Researcher: The target is a bacterial BrnT family toxin: MEFEWDNAKEGANRKKHGIDFQTAAKVFLDPFAIEFDDLDTTGELRINMIGLVDGRMLFVTYTMRGETVRIISARGAEPHEKRKYHET

The starting antibody Fv is: VH: QVQLVQSGAEVKKPGASVKVSCKAFGYTFTDYLIHWVRQAPGQGLEWVGWIHPGDGLTNYAQKFQGRVTMTRDTSISTAYMELSRLRSDDTAVYYCARADLILGSLDIWGQGTMVTVSS VL: DIQMTQSPSSVSASVGDRVTIACRASESVLFRLNWYQQRPGKAPQLLIYAATNLQSGVPSRFSGSGSGTDFTLTINSLQPEDFATYYCQQANSRHYTFGGGTKLEIK

This is the structural model for those sequences.
């Protein structure tokens, strides 16, 4: 199981949200993490994941490329997203 | 090389408890969940629960809540499942299997431990 | 919990046949659907992960398809060693659930 990402997108994400993608990848270590389809109307399938990383709840968007996880974005979870995690 | 080795068959009376062990070899024990899955004779697979060996968190199927306890000893890379207040319909082969954290697939299975509950 | 329904519960087929087994989830499991083969007296073995990917060492006559709620395992050109019970399993919830199994028998 491997992770990849665009370095420019990671840089932008760090500036905007304070989260690098190496940290975001740790969301996959939360066995209580939840996932759902991105409702985006683009042709690319994206998966949204909500999970805990070092005590902080993150919202991570990724896609699968074969067996590799490609991280697209990461941010702190919003209050309604935290409620969804706890209700599941 | 990667394998899970379980403890031997058990014969128990109703009301007793059983504790099955599952020792991991050839991989980093704390990087994967350990699931327990049972199969009664002639029946399908039934999920019992999982343990996260890194922190000891567990999650059990509702049917087993209050009767099952999953633990681990990371110093010997071993997971345990204990089932209490046994009854005849607990007679089954009990498997441990490791789960890939991303995919949830059970890619390595133990050989199974037959637990027979009879008077 | 997400309920997994397999059909048929059993199927009789001959060597060389093509067999299709269906698995339906009560709610979306995205791509997180796995298939297992269990030969009599043996532990289950992973065949397909993430709906469509063959596990290492699995013959190419096995294939998986589907996403969301409807999934299919296909065996092309059935071989004698393929007569076994097949289980689907969802991994898109905190509680994992298996389908009831499909027993594939020689005709």
């Amino acid at each position: 199981m491997e992770f990849e990402w665009d370095n420019a997108k990671e840089g932008a994400n760090r500036k905007k949200h304070g989260i690098d993608f190496q940290t975001a990848a740790k969301v996959f270590l939360d066995p209580f993490a939840i996932e759902f389809d991105d409702l985006d109307t683009t042709g690319e399938l994206r998966i949204n994941m909500i999970g805990l990383v070092d005590g902080r709840m993150l919202f991570v968007t990724y896609t699968m490329r074969g067996e590799t996880v490609r991280i697209i974005s990461a941010r702190g979870a919003e209050p309604h997203e935290k409620r969804k995690y706890h209700e599941t | 090389q990667v394998q899970l080795v379980q403890s031997g068959a058990e014969v128990k009376k109703p009301g007793a408890s059983v504790k099955v062990s599952c020792k991991a070899f050839g991989y980093t024990f704390t990087d994967y969940l350990i699931h327990w899955v049972r199969q009664a004779p002639g029946q399908g697979l039934e999920w019992v629960g999982w343990i996260h060996p890194g922190d000891g968190l567990t999650n059990y199927a509702q049917k087993f809540q209050g009767r099952v306890t999953m633990t681990r000893d990371t110093s010997i890379s071993t997971a345990y499942m204990e089932l209490s207040r046994l009854r005849s319909d607990d007679t089954a082969v009990y498997y441990c299997a490791r789960a890939d954290l991303i995919l949830g697939s059970l890619d390595i299975w133990g050989q199974g431990t037959m637990v027979t509950v009879s008077s | 919990d997400i309920q997994m329904t397999q059909s048929p519960s059993s199927v009789s087929a001959s060597v060389g046949d093509r067999v299709t087994i269906a698995c339906r989830a009560s709610e979306s499991v995205l791509f997180r659907l796995n298939w297992y083969q269990q030969r009599p007296g043996k532990a289950p073995q992973l065949l397909i992960y993430a709906a469509t990917n063959l596990q290492s060492g699995v013959p190419s006559r096995f294939s998986g398809s589907g996403s969301g709620t409807d999934f299919t395992l296909t065996i092309n050109s059935l071989q004698p060693e393929d007569f076994a019970t097949y289980y689907c399993q969802q991994a898109n919830s905190r509680h994992y659930t298996f389908g009831g199994g499909t027993k594939l028998e020689i005709k």

What does the site look like?

Modeller: The structures and outcomes here are all predictions, with no measurements behind them. Numbering is sequential along each chain. HC and LC mark the antibody's heavy and light chains, and unmarked residues are the target's.

HC L33, W50, H52 and L57 gather around the target loop at P31 and F32, while HC I102 meets M1, F3 and F28. LC L30, F31 and R32 lie across strands carrying E35, D37, I47, Y62 and M64. LC Y49 hydrogen-bonds to E67, and LC R94 reaches F32 and the target's C-terminal end.

Researcher: Does HC I102L/LC R32E improve recognition of the target?

Modeller: No, predicted recognition worsens. In the start, HC I102 fills a hydrophobic patch, and LC R32 forms a salt bridge with E35 and a hydrogen bond to Y62. The variant has no reliable pose. Putting a glutamate beside E35 probably causes repulsion, though the leucine may also contribute.

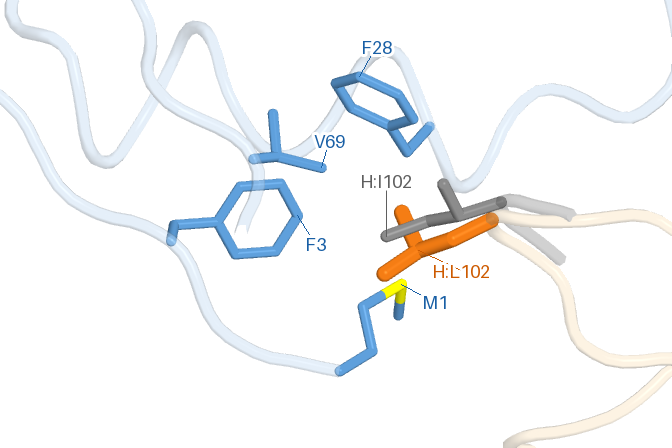
HC I102L overlaid on the earlier pose near M1, F3 and F28, with the old side chain gray, the new one orange and target residues blue. These views use one predicted model apiece and draw its polar contacts as dashes; the discussion ignores those that don't recur across predictions.

Researcher: Does LC F31N help or hurt?

Modeller: It hurts in the prediction. This CDR-L1 phenylalanine rests against I47 and M64, and with asparagine the antibody cannot be placed confidently. A small polar amide is probably a poor cover for those hydrophobic side chains.

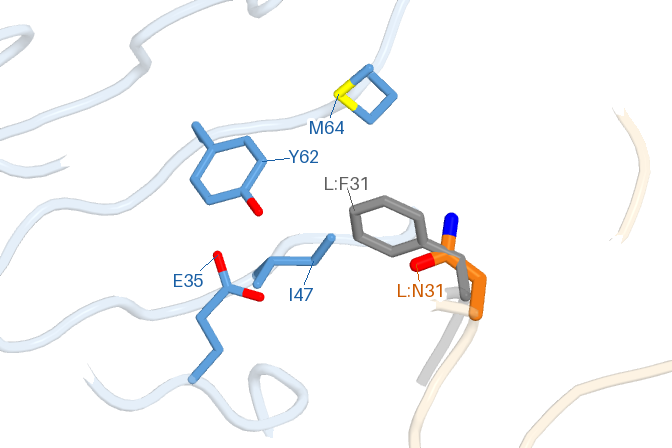
LC F31N overlaid on the earlier pose, beside I47, Y62 and M64.

Researcher: How does LC R94F fare against the current lead?

Modeller: It is predicted to fare worse, so the start remains the lead. The CDR-L3 arginine hydrogen-bonds to the backbone of F32, Y85 and T88. The new contacts are uncertain, but a phenyl ring cannot donate those bonds, which may explain the loss.

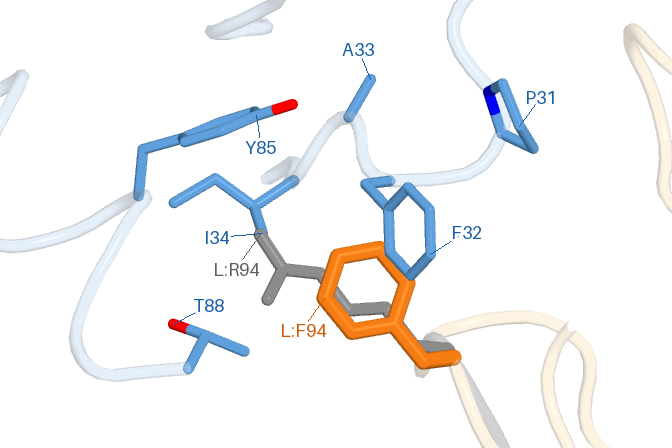
LC R94F overlaid on the earlier pose, near F32, Y85 and T88.

Researcher: Does HC I102V/LC F31Y improve recognition?

Modeller: Yes, modelled recognition improves, and this design becomes the current lead. LC Y31 keeps the contacts with I47 and M64, and also leans on Y62 and hydrogen-bonds to it, while LC R32 loses its own bond to Y62. The smaller HC V102 keeps M1 and F28 but loses F3. The tyrosine is a plausible source of the gain, but the two mutations are not separated.

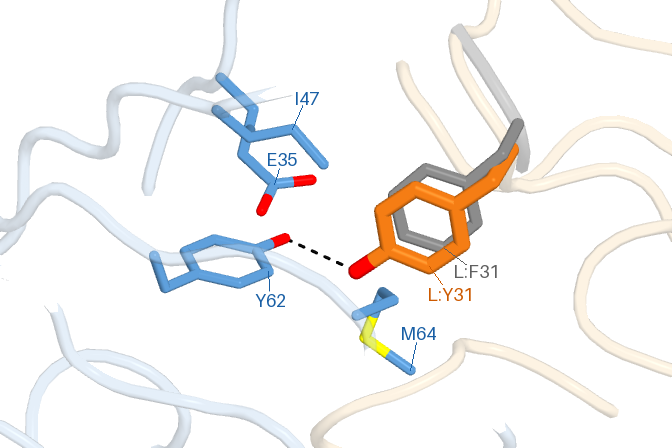
LC F31Y with E35, I47, Y62 and M64.

Researcher: Does HC L57R/LC Y31I help or hurt?

Modeller: It hurts predicted binding badly. In the lead, HC L57 lies against F32, and LC Y31 spans I47, Y62 and M64. No dependable pose emerges for the variant. Arginine brings charge to a hydrophobic contact, and isoleucine lacks both ring and hydroxyl, so either could be responsible.

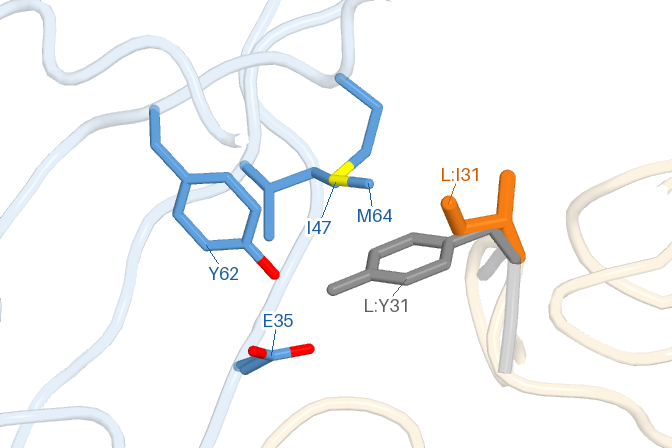
LC Y31I beside I47, Y62 and M64.

Researcher: How does HC L33Q/LC Y31H compare with the current lead?

Modeller: It fares far worse in the model. HC L33 in CDR-H1 sits against P31, so both mutations put more polar side chains where the lead meets nonpolar surface. That may be the cost, although the new contacts are unresolved.

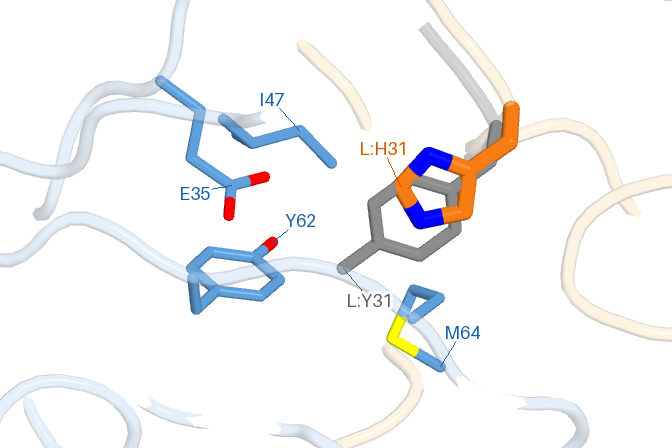
LC Y31H overlaid on the earlier pose, near I47, Y62 and M64.

Researcher: Does LC R32P/R94N give better recognition?

Modeller: No, computed recognition worsens greatly. The pair removes the arginine paired with E35 and the one bonded to the backbone of F32 and Y85, leaving no trustworthy pose. Proline has no charge and may distort CDR-L1, while asparagine is probably too short to bridge those backbone groups.

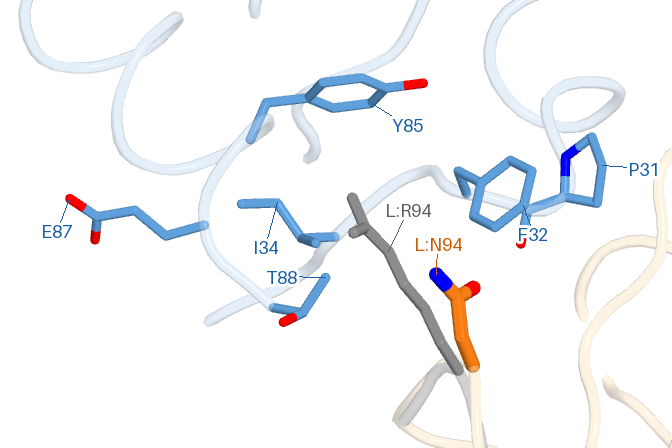
LC R94N overlaid on the earlier pose, near F32, Y85 and T88.

Researcher: Does LC Y31H alone help or hurt?

Modeller: It hurts severely in the prediction, so this mutation does damage even without HC L33Q. Its placement is uncertain, but histidine's smaller, more polar ring probably covers I47 and M64 poorly and may not reach Y62. Being aromatic does not appear to be enough.

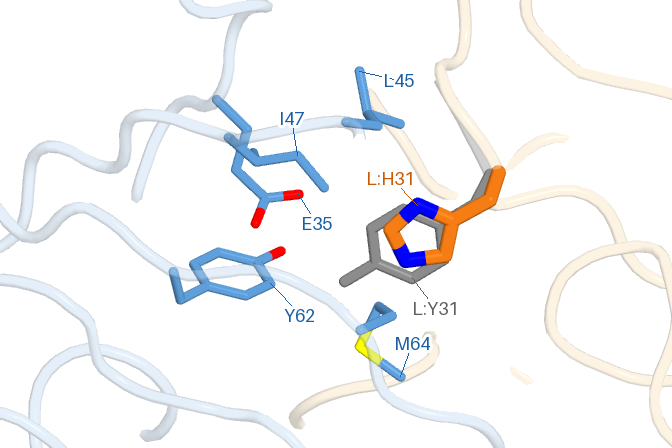
LC Y31H overlaid on the earlier pose, among L45, I47, Y62 and M64.

Researcher: How does HC G54K fare?

Modeller: It is predicted to fare better and joins the current lead. Neither glycine nor lysine at this CDR-H2 position makes a consistent contact with the target, so the contacts do not explain the gain.

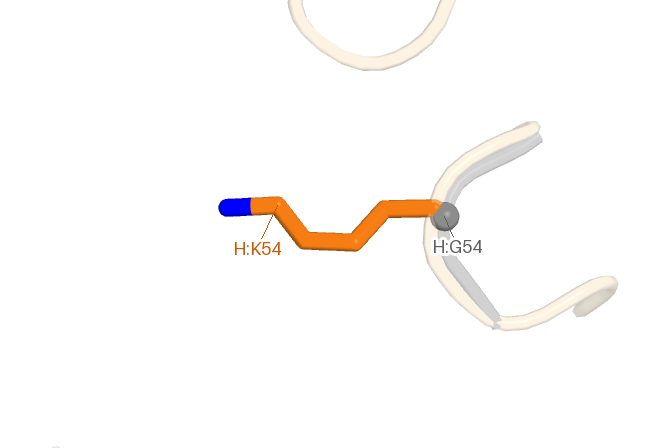
HC G54K, with no target residue near enough to be drawn.

Researcher: Does HC N59M/LC Y31L improve recognition?

Modeller: No, predicted recognition is much worse. HC N59 rests against F32 in the lead, and the variant has no reliable arrangement. Leucine is hydrophobic but lacks the flat face and hydroxyl that LC Y31 offers the patch around Y62. The methionine could also disturb the fit at F32.

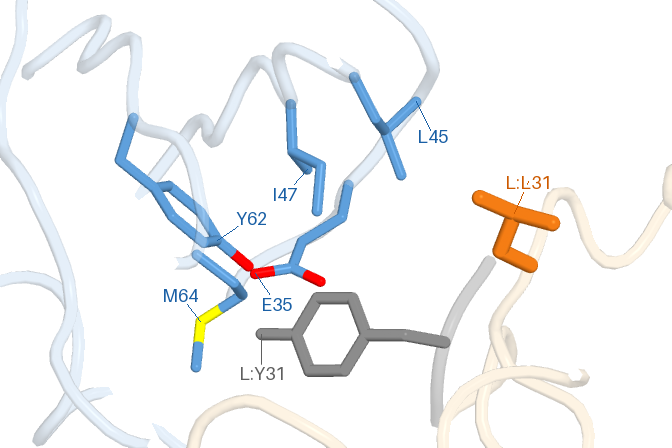
LC Y31L with L45, I47, Y62 and M64.

Researcher: Does LC N92L help or hurt?

Modeller: It helps predicted binding and is carried forward. The CDR-L3 asparagine only grazes E35, whereas leucine settles against it. Glutamate has a nonpolar stem below its charged tip, and leucine may gain by covering that stem.

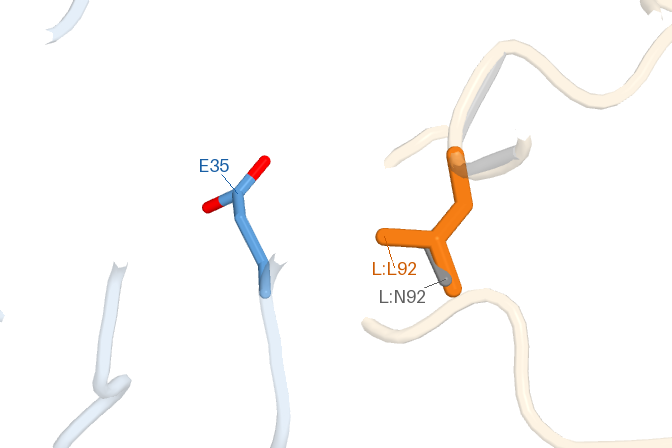
LC N92L beside E35.

Researcher: How does LC N53H/L92R fare against that lead?

Modeller: It is expected to fare far worse. LC N53 in CDR-L2 only brushes G66 and E67, while LC L92 lies against E35. Arginine might seem a natural partner for that glutamate, but no convincing pose supports the pairing. Lost leucine packing or crowding by histidine could each contribute.

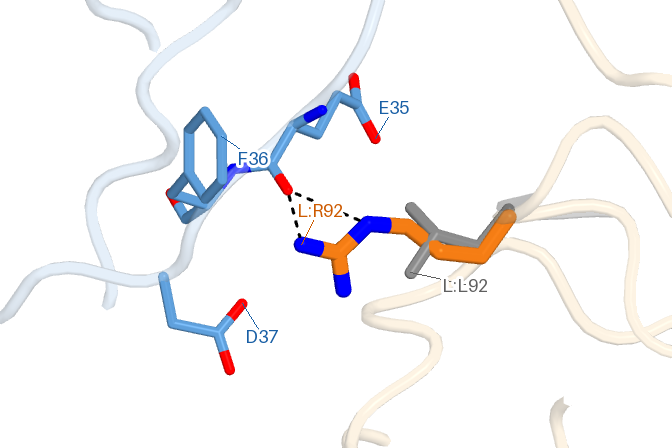
LC L92R near E35, F36 and D37.

Researcher: Does HC H52I/LC Y31F improve recognition?

Modeller: No, modelled recognition worsens. HC I52 touches P31 as the histidine does, and LC F31 still meets I47, Y62 and M64. However, the hydrogen bond to Y62 disappears, as does the contact between HC N59 and F32. Either loss could matter.

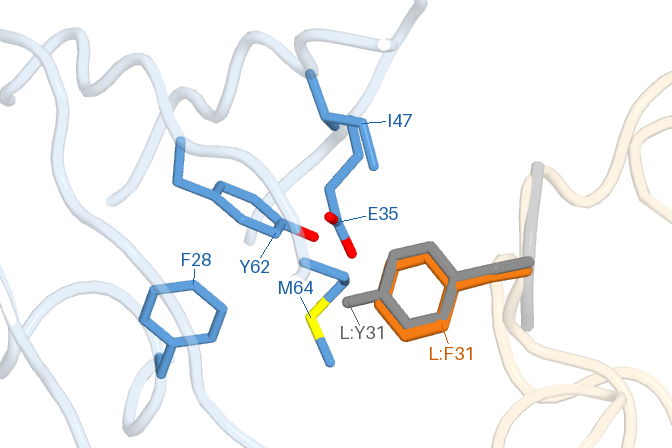
LC Y31F with F28, I47, Y62 and M64.

Researcher: Does LC N53K help or hurt?

Modeller: It hurts predicted binding greatly. The asparagine makes only glancing contact with G66 and E67, and the lysine variant cannot be positioned reliably. Those contacts do not explain so large a drop, but a nearby glutamate is evidently no guarantee that positive charge helps.

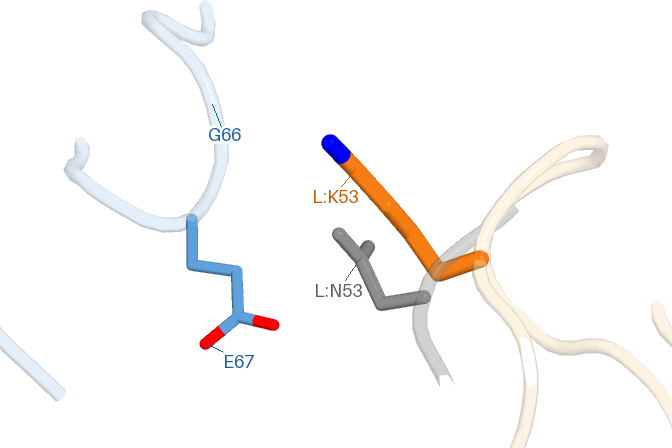
LC N53K beside G66 and E67.

Researcher: How does LC L30I/Y31F compare?

Modeller: It fares about equally in the model, and the current lead stays. LC I30 keeps the leucine's contacts with E35, F36 and D37 and adds I47, while LC F31 keeps the ring contacts but loses the bond to Y62. Extra packing may offset that loss, or the bond may be worth little.

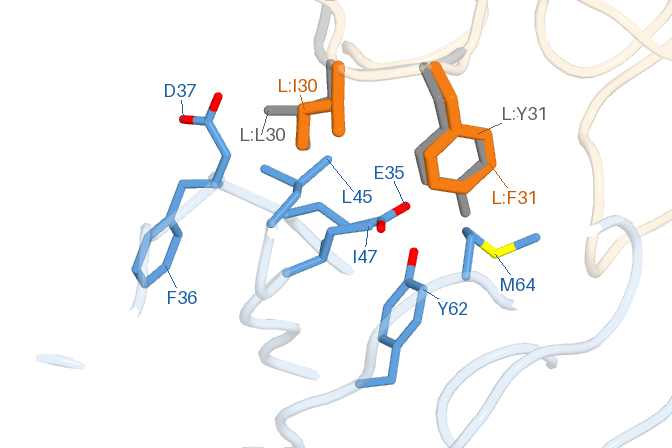
LC L30I/Y31F with E35, F36, D37, I47, Y62 and M64.

Researcher: Does HC G104R improve recognition?

Modeller: Yes, predicted recognition improves, and the mutation is kept. The CDR-H3 glycine has no lasting target contact, whereas arginine forms a salt bridge with E35. HC V102 also gains contact with F3. E35 now pairs with both HC R104 and LC R32, and this added charge pairing probably contributes to the gain.

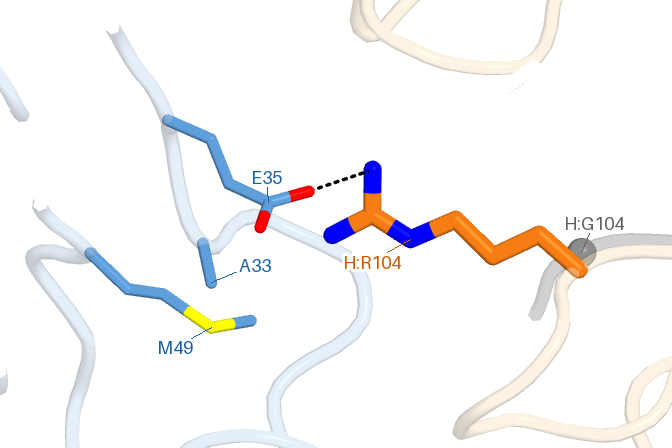
HC G104R near A33, E35 and M49.

Researcher: Which design is best overall?

Modeller: The one carrying HC G54K/I102V/G104R and LC F31Y/N92L. It is predicted to bind far better than the start, with a confidently modelled interface. Its sequence is: VH: QVQLVQSGAEVKKPGASVKVSCKAFGYTFTDYLIHWVRQAPGQGLEWVGWIHPKDGLTNYAQKFQGRVTMTRDTSISTAYMELSRLRSDDTAVYYCARADLVLRSLDIWGQGTMVTVSS VL: DIQMTQSPSSVSASVGDRVTIACRASESVLYRLNWYQQRPGKAPQLLIYAATNLQSGVPSRFSGSGSGTDFTLTINSLQPEDFATYYCQQALSRHYTFGGGTKLEIK

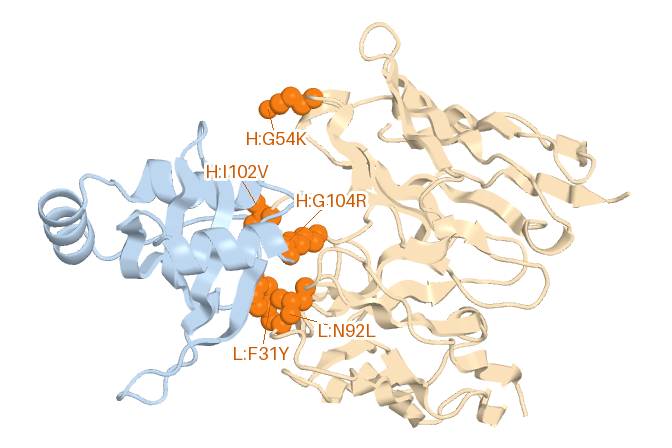
The whole final complex, with the target pale blue, the antibody pale orange and side chains that differ from the start as orange spheres.

Researcher: What does this target want from a binder?

Modeller: The predictions favor a large aromatic at LC 31 over I47, Y62 and M64, preferably tyrosine, though phenylalanine does about as well alongside LC I30. Around E35 they favor arginines at LC 32 and HC 104, with leucine at LC 92. Arginine at LC 94 holds the backbone of F32, Y85 and T88, and LC Y49 bonds to E67.

The favored heavy chain supplies mostly hydrophobic cover: HC L33 and W50 on the P31 and F32 loop, and HC L101, V102 and L103 across M1, F3, F28 and L29. Lysine is preferred to glycine at HC 54, without a clear structural reason.

The predictions argue against asparagine or histidine at LC 31, phenylalanine at LC 94 and lysine at LC 53. Aliphatic residues at LC 31, loss of the LC 32 arginine and arginine at LC 92 also look unfavorable, though that evidence comes only from paired mutations.